# Changing a minibinder against FlgN

The target is the FlgN protein from Verrucomicrobiota.

Target sequence: MDPAKTEAILREHVRLCSDLHELFIEEGQMMRSSGAPPTEEFLEKKKGFVTVLDKGLELLRKINESGEPVPRGLEPLVKECRDKIMKLMIVDRENERLLLKNSLPPKMKEAYAKVAPGQVARAYGKFAK

Starting binder: MSELGERGGDSVLSKEELEEMLDLIEDMPPETRARFLQFFAETLPPRNPAAKKIKKLRRKYKRGEISKEEYQKKVSEVGIKYFKEEIEELSQ

Folding the sequences together gives this model.
């Protein structure tokens, strides 16, 4: 794999994860201040970012399965990407807890309580196969 | 970079964030937990003891040498131990 191309893709993925983190923080702030669920426009924007995250996770999976060692200069970038994803999972879980407290119908609260944490965690489970 | 093994995996997460991740992992259904921990281990340095153990467990499971339930249980044990050790190290 071309190291320069791999670095560019990883840096873009890290930037997108940072943007998602800000978006998820904004989601939580809106729910806390308004007591209402996120707007449809916000959810559509979030869905677009999650799609980009899924593609980045697939890239990371392909790199790992190739069997080639990550170039030494790129190891910190892979670590940063992984850690930003974990931070997203934490914030996403907090937002789902807020949604449950503030606005979920009783049926949806039951489903949430029985299901694995958030969209980010489910995306990881899907791609870990 | 050679000292990565000494820090238990180079996490940039705070102690509080690691504790929240452990809680999140423990709340996952077993299949989801094993999938996440398998993916997480694959992003660790190859020399990491937890990464080695989880990679071996996946190979055994794919070859039919251990059951799905045994794989999920053992991956969870190794992954949870890894996070607890990271938290303990940051508490020093």
């Amino acid at each position: 794999m071309d190291p320069a191309k791999t670095e560019a893709i990883l840096r873009e993925h890290v930037r997108l994860c940072s943007d998602l983190h800000e978006l998820f923080i904004e989601e939580g702030q809106m729910m806390r201040s308004s007591g209402a669920p996120p707007t449809e426009e916000f959810l559509e924007k979030k869905k677009g970012f999650v799609t980009v995250l899924d593609k980045g996770l697939e890239l990371l999976r392909k790199i790992n399965e190739s069997g080639e060692p990550v170039p030494r200069g790129l190891e910190p970038l892979v670590k940063e990407c992984r850690d930003k994803i974990m931070k997203l999972m934490i914030v996403d879980r907090e937002n789902e807890r807020l949604l449950l407290k503030n606005s979920l119908p009783p049926k949806m609260k039951e489903a949430y309580a029985k299901v694995a944490p958030g969209q980010v965690a489910r995306a990881y489970g899907k791609f870990a196969k | 970079m050679s000292e990565l093994g000494e820090r238990g995996g180079d996490s940039v997460l705070s102690k509080e964030e690691l504790e929240e991740m452990l809680d999140l992992i423990e709340d996952m259904p077993p299949e989801t937990r094993a999938r996440f921990l398998q993916f997480f281990a694959e992003t660790l340095p190859p020399r990491n003891p937890a990464a080695k153990k989880i990679k071996k467990l996946r190979r055994k499971y794919k070859r039919g040498e251990i059951s799905k339930e045994e794989y999920q249980k053992k991956v969870s044990e190794v992954g949870i131990k890894y996070f607890k050790e990271e938290i303990e190290e940051l508490s020093q």

All structures and binding changes here are computed predictions, with none confirmed by measurement.

## T32Y/L44N

The predicted interface for T32Y/L44N is likely worse than that of the parent, the best design so far. In the binder, Thr32 of helix 2 has no stable target contact, and loop residue Leu44 only grazes target Arg82. The mutant cannot be placed reliably on FlgN, and these sparse contacts do not explain why.

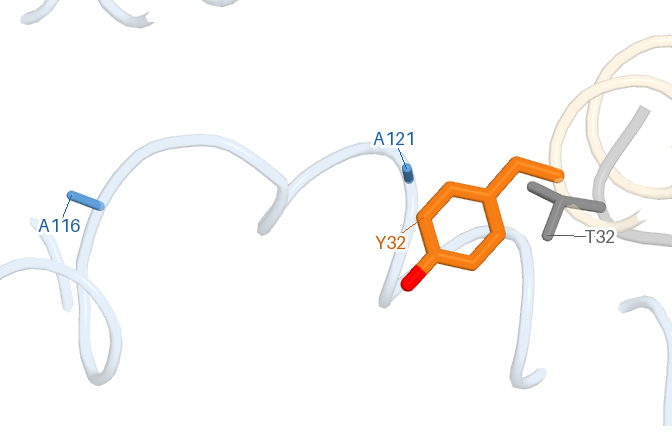
T32Y with target Ala116 and Ala121, showing the old side chain in gray, the new one in orange and target residues in blue. Throughout, dashed lines are the polar contacts of just the one model drawn; the text goes by what most predictions agree on, which may be fewer bonds.

## F40R

Our model suggests that F40R severely hinders recognition of the target. Binder Phe40, in helix 2, rests against target Arg82 and Met86, while the mutant has no dependable binding mode. Arginine probably fails twice over, removing a ring that suits methionine and bringing a positive charge beside another.

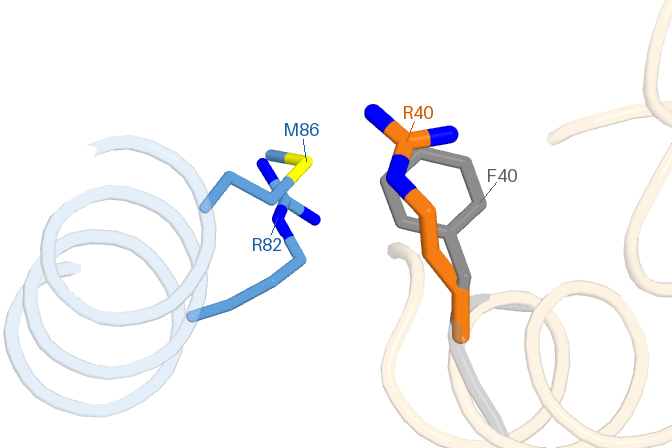
F40R overlaid on the parent's pose, with target Arg82 and Met86.

## D23P

Introducing D23P is predicted to lower binding sharply. Binder Asp23, in helix 1, forms salt bridges with target Arg93 and Arg97. No convincing complex emerges with proline, which cannot pair with either charge and, lacking a backbone amide hydrogen, may also distort the helix.

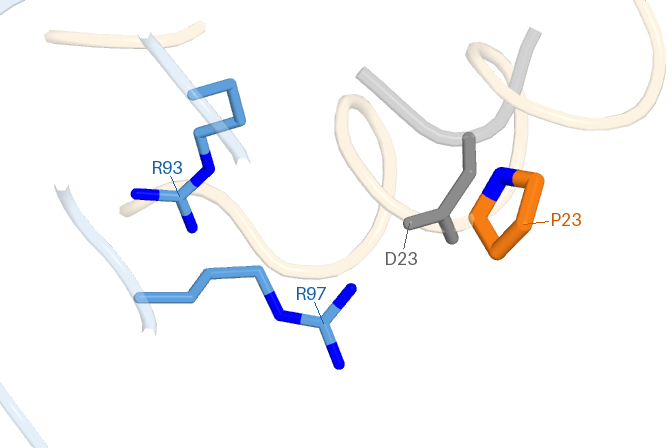
D23P with target Arg93 and Arg97.

## E17K

With E17K, the binder is expected to hold the target far less avidly. Binder Glu17, in helix 1, lies against target Lys87 and Ile90. The mutant's placement is uncertain, but repulsion between the new lysine and target Lys87 is a plausible cause.

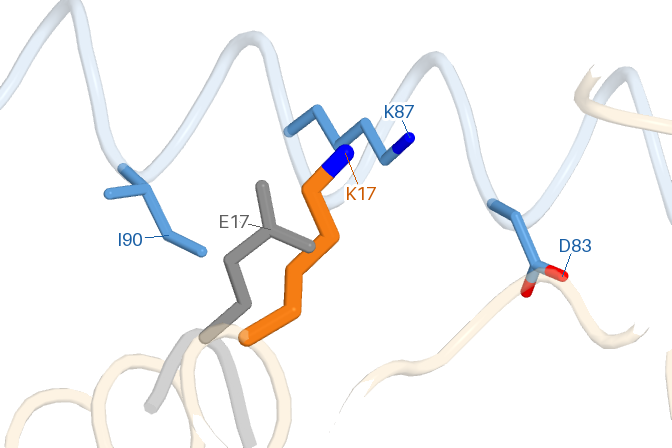
E17K overlaid on the parent's pose, with target Asp83, Lys87 and Ile90.

## M21Y

The computed interface for M21Y is likely much worse than the parent's. Binder Met21, in helix 1, nestles against target Met86 and Ile90, whereas the mutant finds no settled position. A rigid ring with a polar tip may fit this nonpolar patch less readily than flexible methionine.

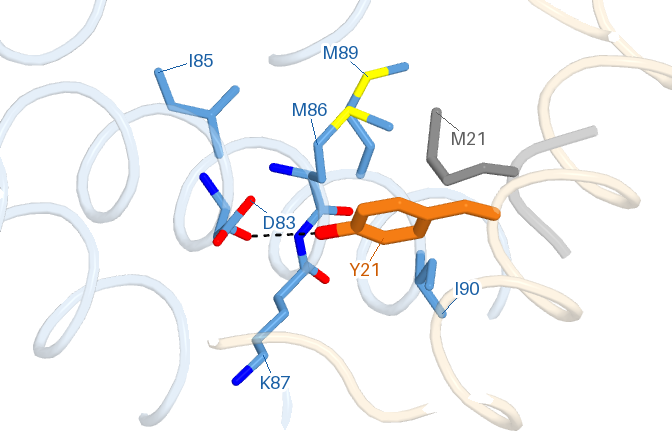
M21Y with target Asp83, Ile85, Met86, Lys87, Met89 and Ile90.

## R35L

Our model suggests that R35L hinders recognition of FlgN. Binder Arg35, in helix 2, touches target Gly125 and Lys129, close to the latter's positive charge. Leucine removes that like-charge pairing, yet yields no reliable complex. Relieving repulsion is apparently not enough, perhaps because the site prefers a strongly polar side chain.

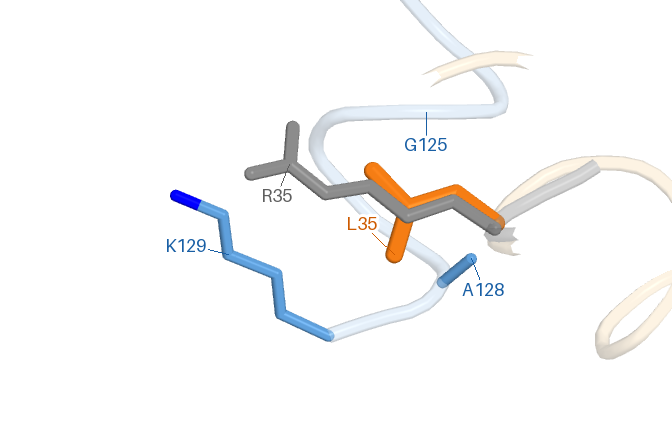
R35L overlaid on the parent's pose, with target Gly125, Ala128 and Lys129.

## L13D/D23Y

Introducing L13D/D23Y is predicted to weaken binding greatly. Binder Leu13, in a loop, contacts target Met86 and Lys87, and binder Asp23 pairs with target Arg93 and Arg97. The mutant's contacts cannot be assigned. Losing either the nonpolar packing or the salt bridges could account for the result.

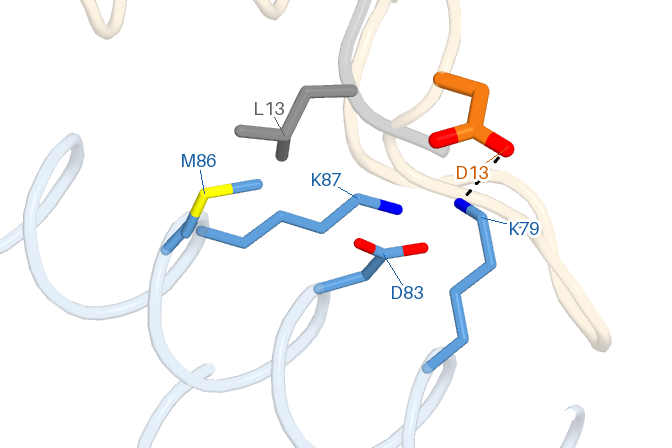
L13D with target Lys79, Asp83, Met86 and Lys87.

## L24M/L44P

With L24M/L44P, the modelled binder may well bind far less avidly. Binder Leu24, in helix 1, sits against target Met89 and Arg93, while binder Leu44 brushes target Arg82. The mutant has no trustworthy pose. Methionine may fill the site less snugly, or proline may strain the loop, but the two effects are not separated.

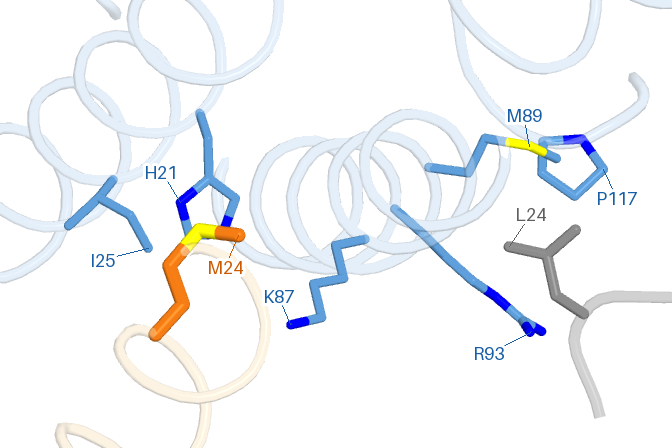
L24M overlaid on the parent's pose, with target residues including Lys87, Met89 and Arg93.

## L44Q

The predicted interface for L44Q is likely far poorer than the parent's. Binder Leu44 makes only glancing contact with target Arg82, yet glutamine leaves the complex unresolved. That contact does not explain so large a loss, so leucine may also help support the binder's own loop.

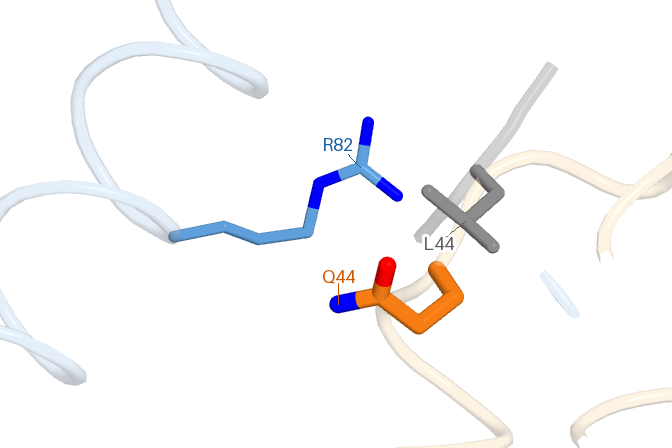
L44Q with target Arg82.

## E42R

Our model suggests that E42R strongly impairs recognition. Binder Glu42, in helix 2, leans on target Asn64, and the arginine mutant cannot be positioned with confidence. The old contact offers little explanation, though extra positive charge may be unwelcome on a target face rich in arginine and lysine.

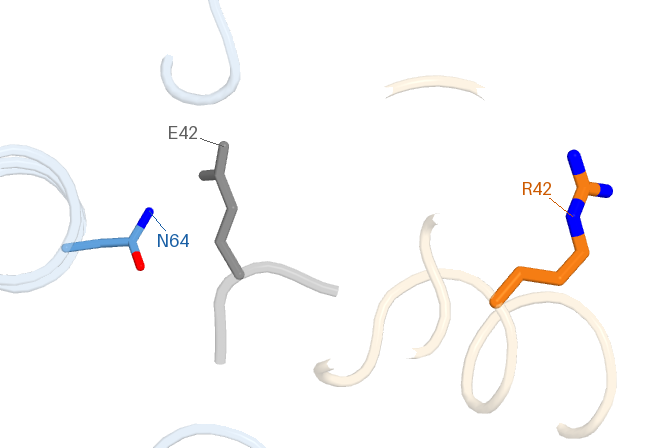
E42R overlaid on the parent's pose, with target Asn64.

## L24I

Introducing L24I is predicted to raise binding to the target. Binder Ile24 keeps leucine's contacts with target Met89 and Arg93 and adds target Ile90. Elsewhere, binder Met21 reaches target Met89, and binder Phe39 reaches target Arg82. Isoleucine has the same size as leucine but branches nearer the backbone, which may seat helix 1 better on this nonpolar patch. This mutant becomes the parent.

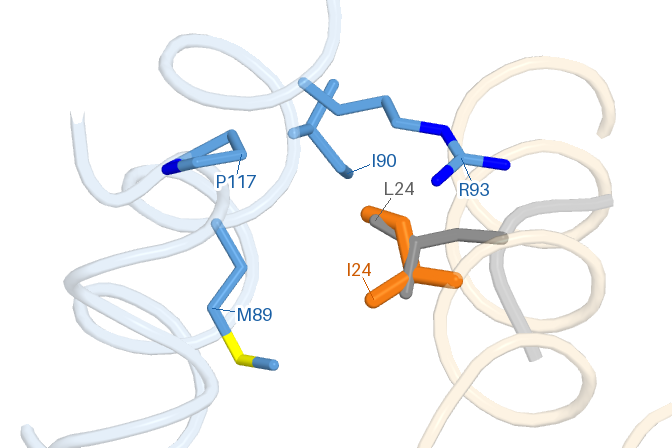
L24I with target Met89, Ile90, Arg93 and Pro117.

## F83Y

With F83Y, the binder is expected to bind much less avidly than the new parent. Binder Phe83, in helix 4, only skims target Met86 in this parent, and the mutant gives no credible complex. The added hydroxyl may be costly in nonpolar surroundings, although the light contact alone does not explain the drop.

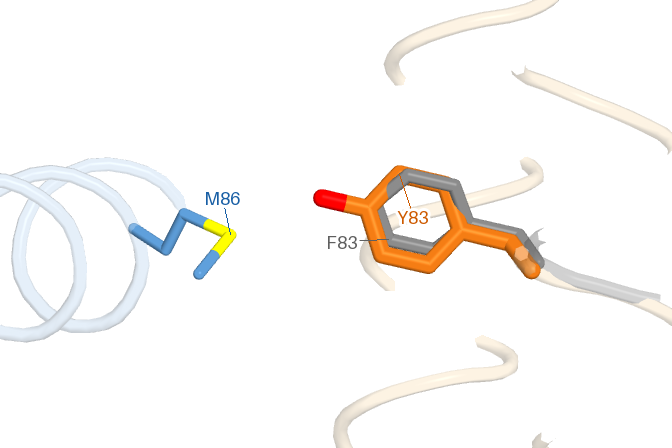
F83Y overlaid on the parent's pose, with target Met86.

## I24F/R35Y

The computed interface for I24F/R35Y is likely far worse than the parent's. Binder Ile24 fits against target Met89, Ile90 and Arg93, and binder Arg35 touches target Ala128. With both replaced by rings, the binding mode is undefined. Phenylalanine may crowd the helix 1 contact, but tyrosine could also be responsible.

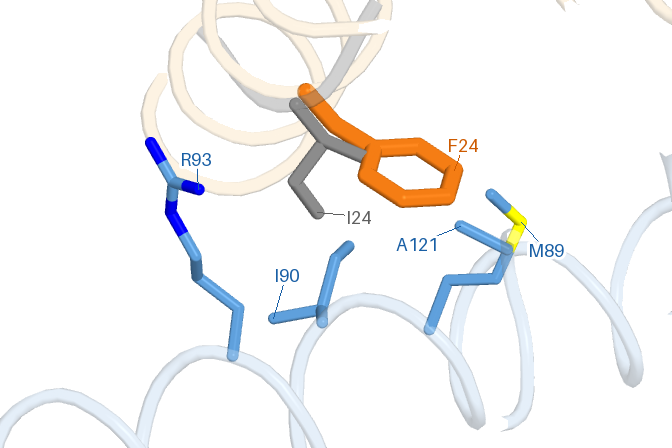
I24F overlaid on the parent's pose, with target Met89, Ile90, Arg93 and Ala121.

## T32R/E42W

Our model suggests that T32R/E42W enhances recognition of the target. Where binder Glu42 meets only target Asn64, Trp42 spreads across target Ile63, Asn64, Val70 and Val78. Binder Thr32 touches target Gly125 in the parent, but Arg32 has no lasting partner. Binder Leu13 and Phe83 gain packing against target Asp83 and Met86, respectively, while binder Phe36 and Phe39 lose target Tyr124 and Arg82.

The broad indole ring covering a nonpolar patch is an appealing explanation, although neither change is tested alone. Both are carried forward into the parent.

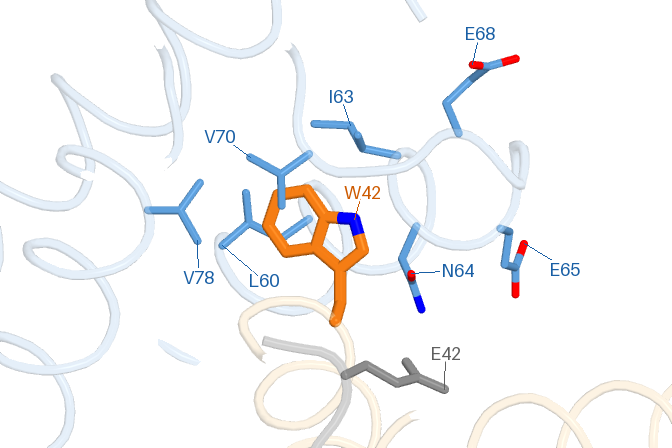
E42W with target residues including Ile63, Asn64, Val70 and Val78.

## F36D/F83L

Introducing F36D/F83L is predicted to reduce binding steeply. Binder Phe36, in helix 2, presses on target Met89, and binder Phe83 on target Met86. The mutant has no well-defined pose. Aspartate would put a charge against a nonpolar surface and leucine offers less area than a ring, so either could contribute.

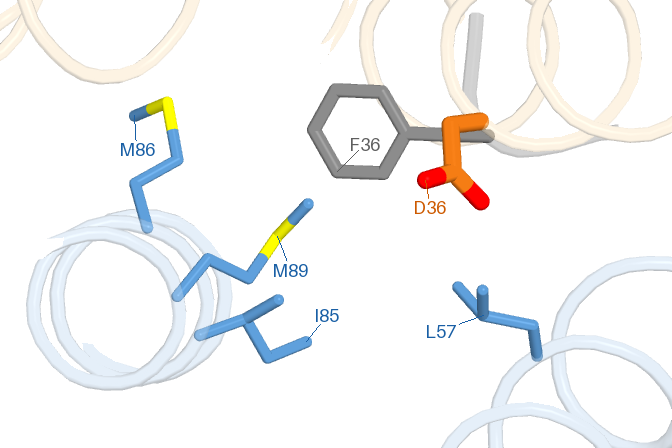
F36D overlaid on the parent's pose, with target Leu57, Ile85, Met86 and Met89.

## R32F/R35Y

With R32F/R35Y, the modelled binder may well grip the target far less avidly. Neither binder arginine has a stable target contact in the parent, and Phe32 finds none. Binder Tyr35 hydrogen-bonds to target Asp54 and touches target Leu57, but the binder shifts and its Leu13 loses target Asp83. The new contacts may come at the price of a poorer overall fit.

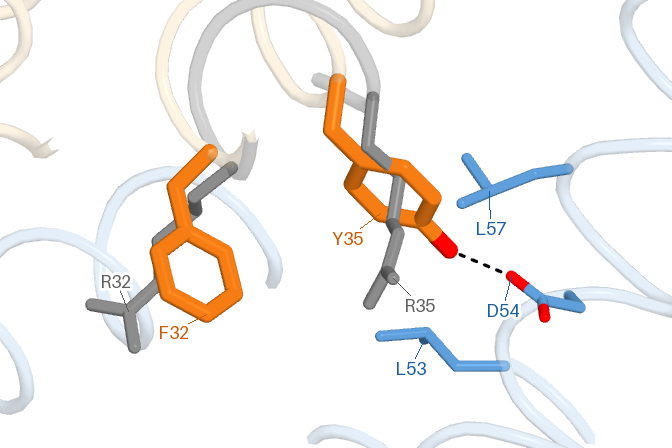
R32F/R35Y with target Leu53, Asp54 and Leu57, the parent overlaid on the mutant's pose.

## R35D/N48Y

The predicted interface for R35D/N48Y is likely better than the parent's. Unlike the unengaged Arg35, binder Asp35 lies against target Gly125 and Ala128 and hydrogen-bonds to the latter's backbone. Binder position 48, in a loop, has no persistent target contact before or after. Binder Glu17 gains a salt bridge to target Lys87, and binder Met28 and Phe36 pick up target Ala121 and Tyr124, respectively, while binder Trp42 loses target Val78.

A short hydrogen-bond acceptor may suit the target's C-terminal stretch, though a contribution from binder Tyr48 cannot be excluded. Both changes join the parent.

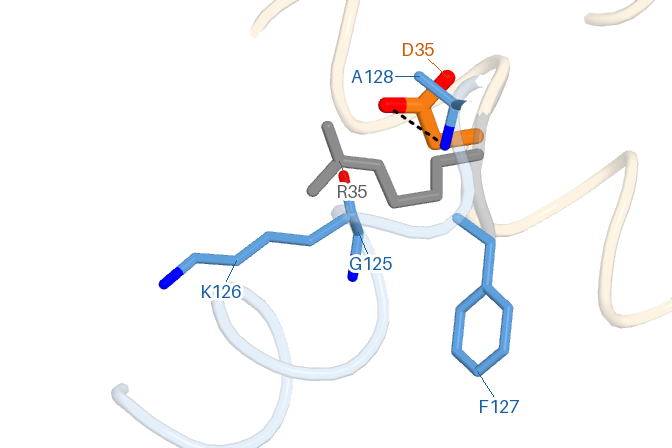
R35D with target Gly125, Lys126, Phe127 and Ala128, the parent overlaid on the mutant's pose.

## F39L/F83Q

Our model suggests that F39L/F83Q greatly hinders recognition. Binder Phe39, in helix 2, contacts target Ile85 and Phe127, and Leu39 keeps the latter but trades the former for target Tyr124. Binder Gln83 gives up the ring's contact with target Met86. Binder Met28 also loses target Ala121, and binder Arg58 loses its hydrogen bond to the backbone of target Asn64.

Binder Asp23, Trp42 and Pro45 make new contacts with target Arg93, Leu60 and Glu75, respectively, but these apparently cannot replace the aromatic packing.

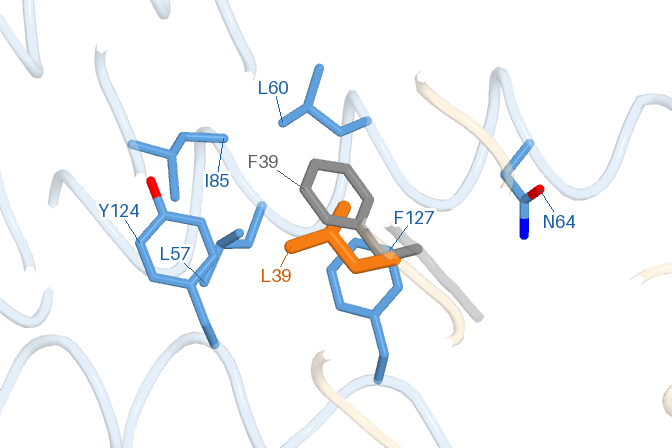
F39L with target residues including Ile85, Tyr124 and Phe127.

## L44I/P46G

Introducing L44I/P46G is predicted to lower binding. Binder Leu44 now rests on target Arg82, which Ile44 scarcely reaches. In the same loop, Gly46 loses proline's faint contact with target Glu75, and elsewhere binder Met28 parts from target Ala121. Altered branching or a more flexible backbone may unsettle the loop, and the parent is kept.

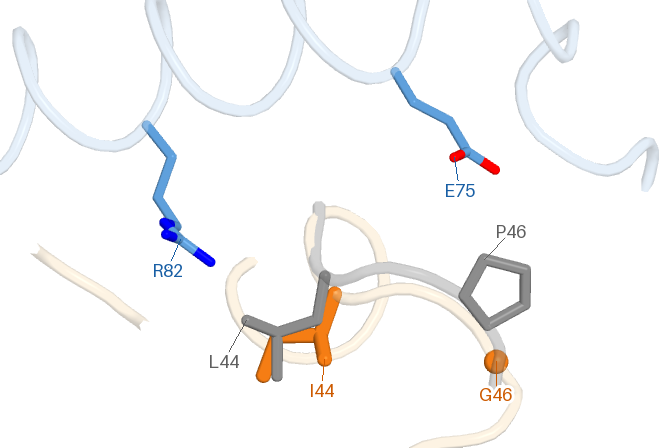
L44I/P46G with target Glu75 and Arg82.

## L24I/T32R/R35D/E42W/N48Y

The best design overall combines these changes. It has a confidently modelled interface and is predicted to bind far better than the starting binder.

Final binder: MSELGERGGDSVLSKEELEEMLDIIEDMPPERRADFLQFFAWTLPPRYPAAKKIKKLRRKYKRGEISKEEYQKKVSEVGIKYFKEEIEELSQ

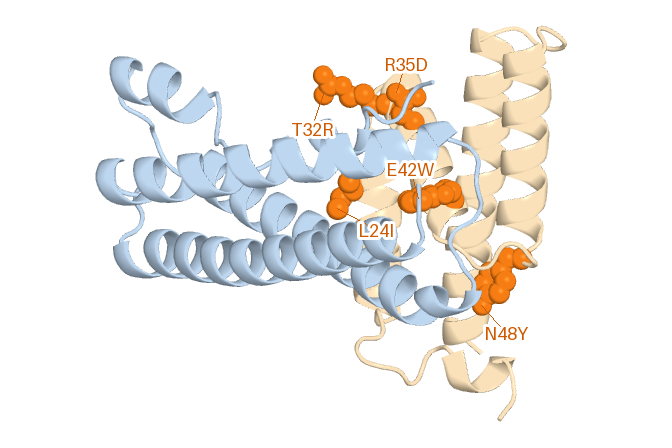
The final complex, with the target in pale blue, the binder in pale orange and side chains that differ from the start as orange spheres.

The predictions favor a nonpolar core over target Ile85, Met86, Met89 and Ile90. The binder supplies aliphatic side chains at Leu13, Met21 and Ile24, and aromatic rings at Phe36, Phe39, Phe40 and Phe83. Shape appears to matter closely, since L24I helps on its own while M21Y and F83Y each do substantial harm.

Around that core, they favor acidic binder residues facing the target's positive charges: Glu17 with target Lys87, Glu20 with target Arg93 and Arg97, and Asp27 with target Arg93. On helix 2, they favor a large aromatic at binder position 42, against target Ile63, Asn64 and Val70, and a short acidic residue at binder position 35, beside target Ala128. Both of these helix 2 preferences are inferred from paired changes.

The predictions argue against positive charge at binder positions 17, 40 and 42, proline at position 23 in helix 1, and replacement of the binder's core phenylalanines. They also favor keeping binder Leu44, since every mutant that changes it fares worse, even when its contact with the target looks slight.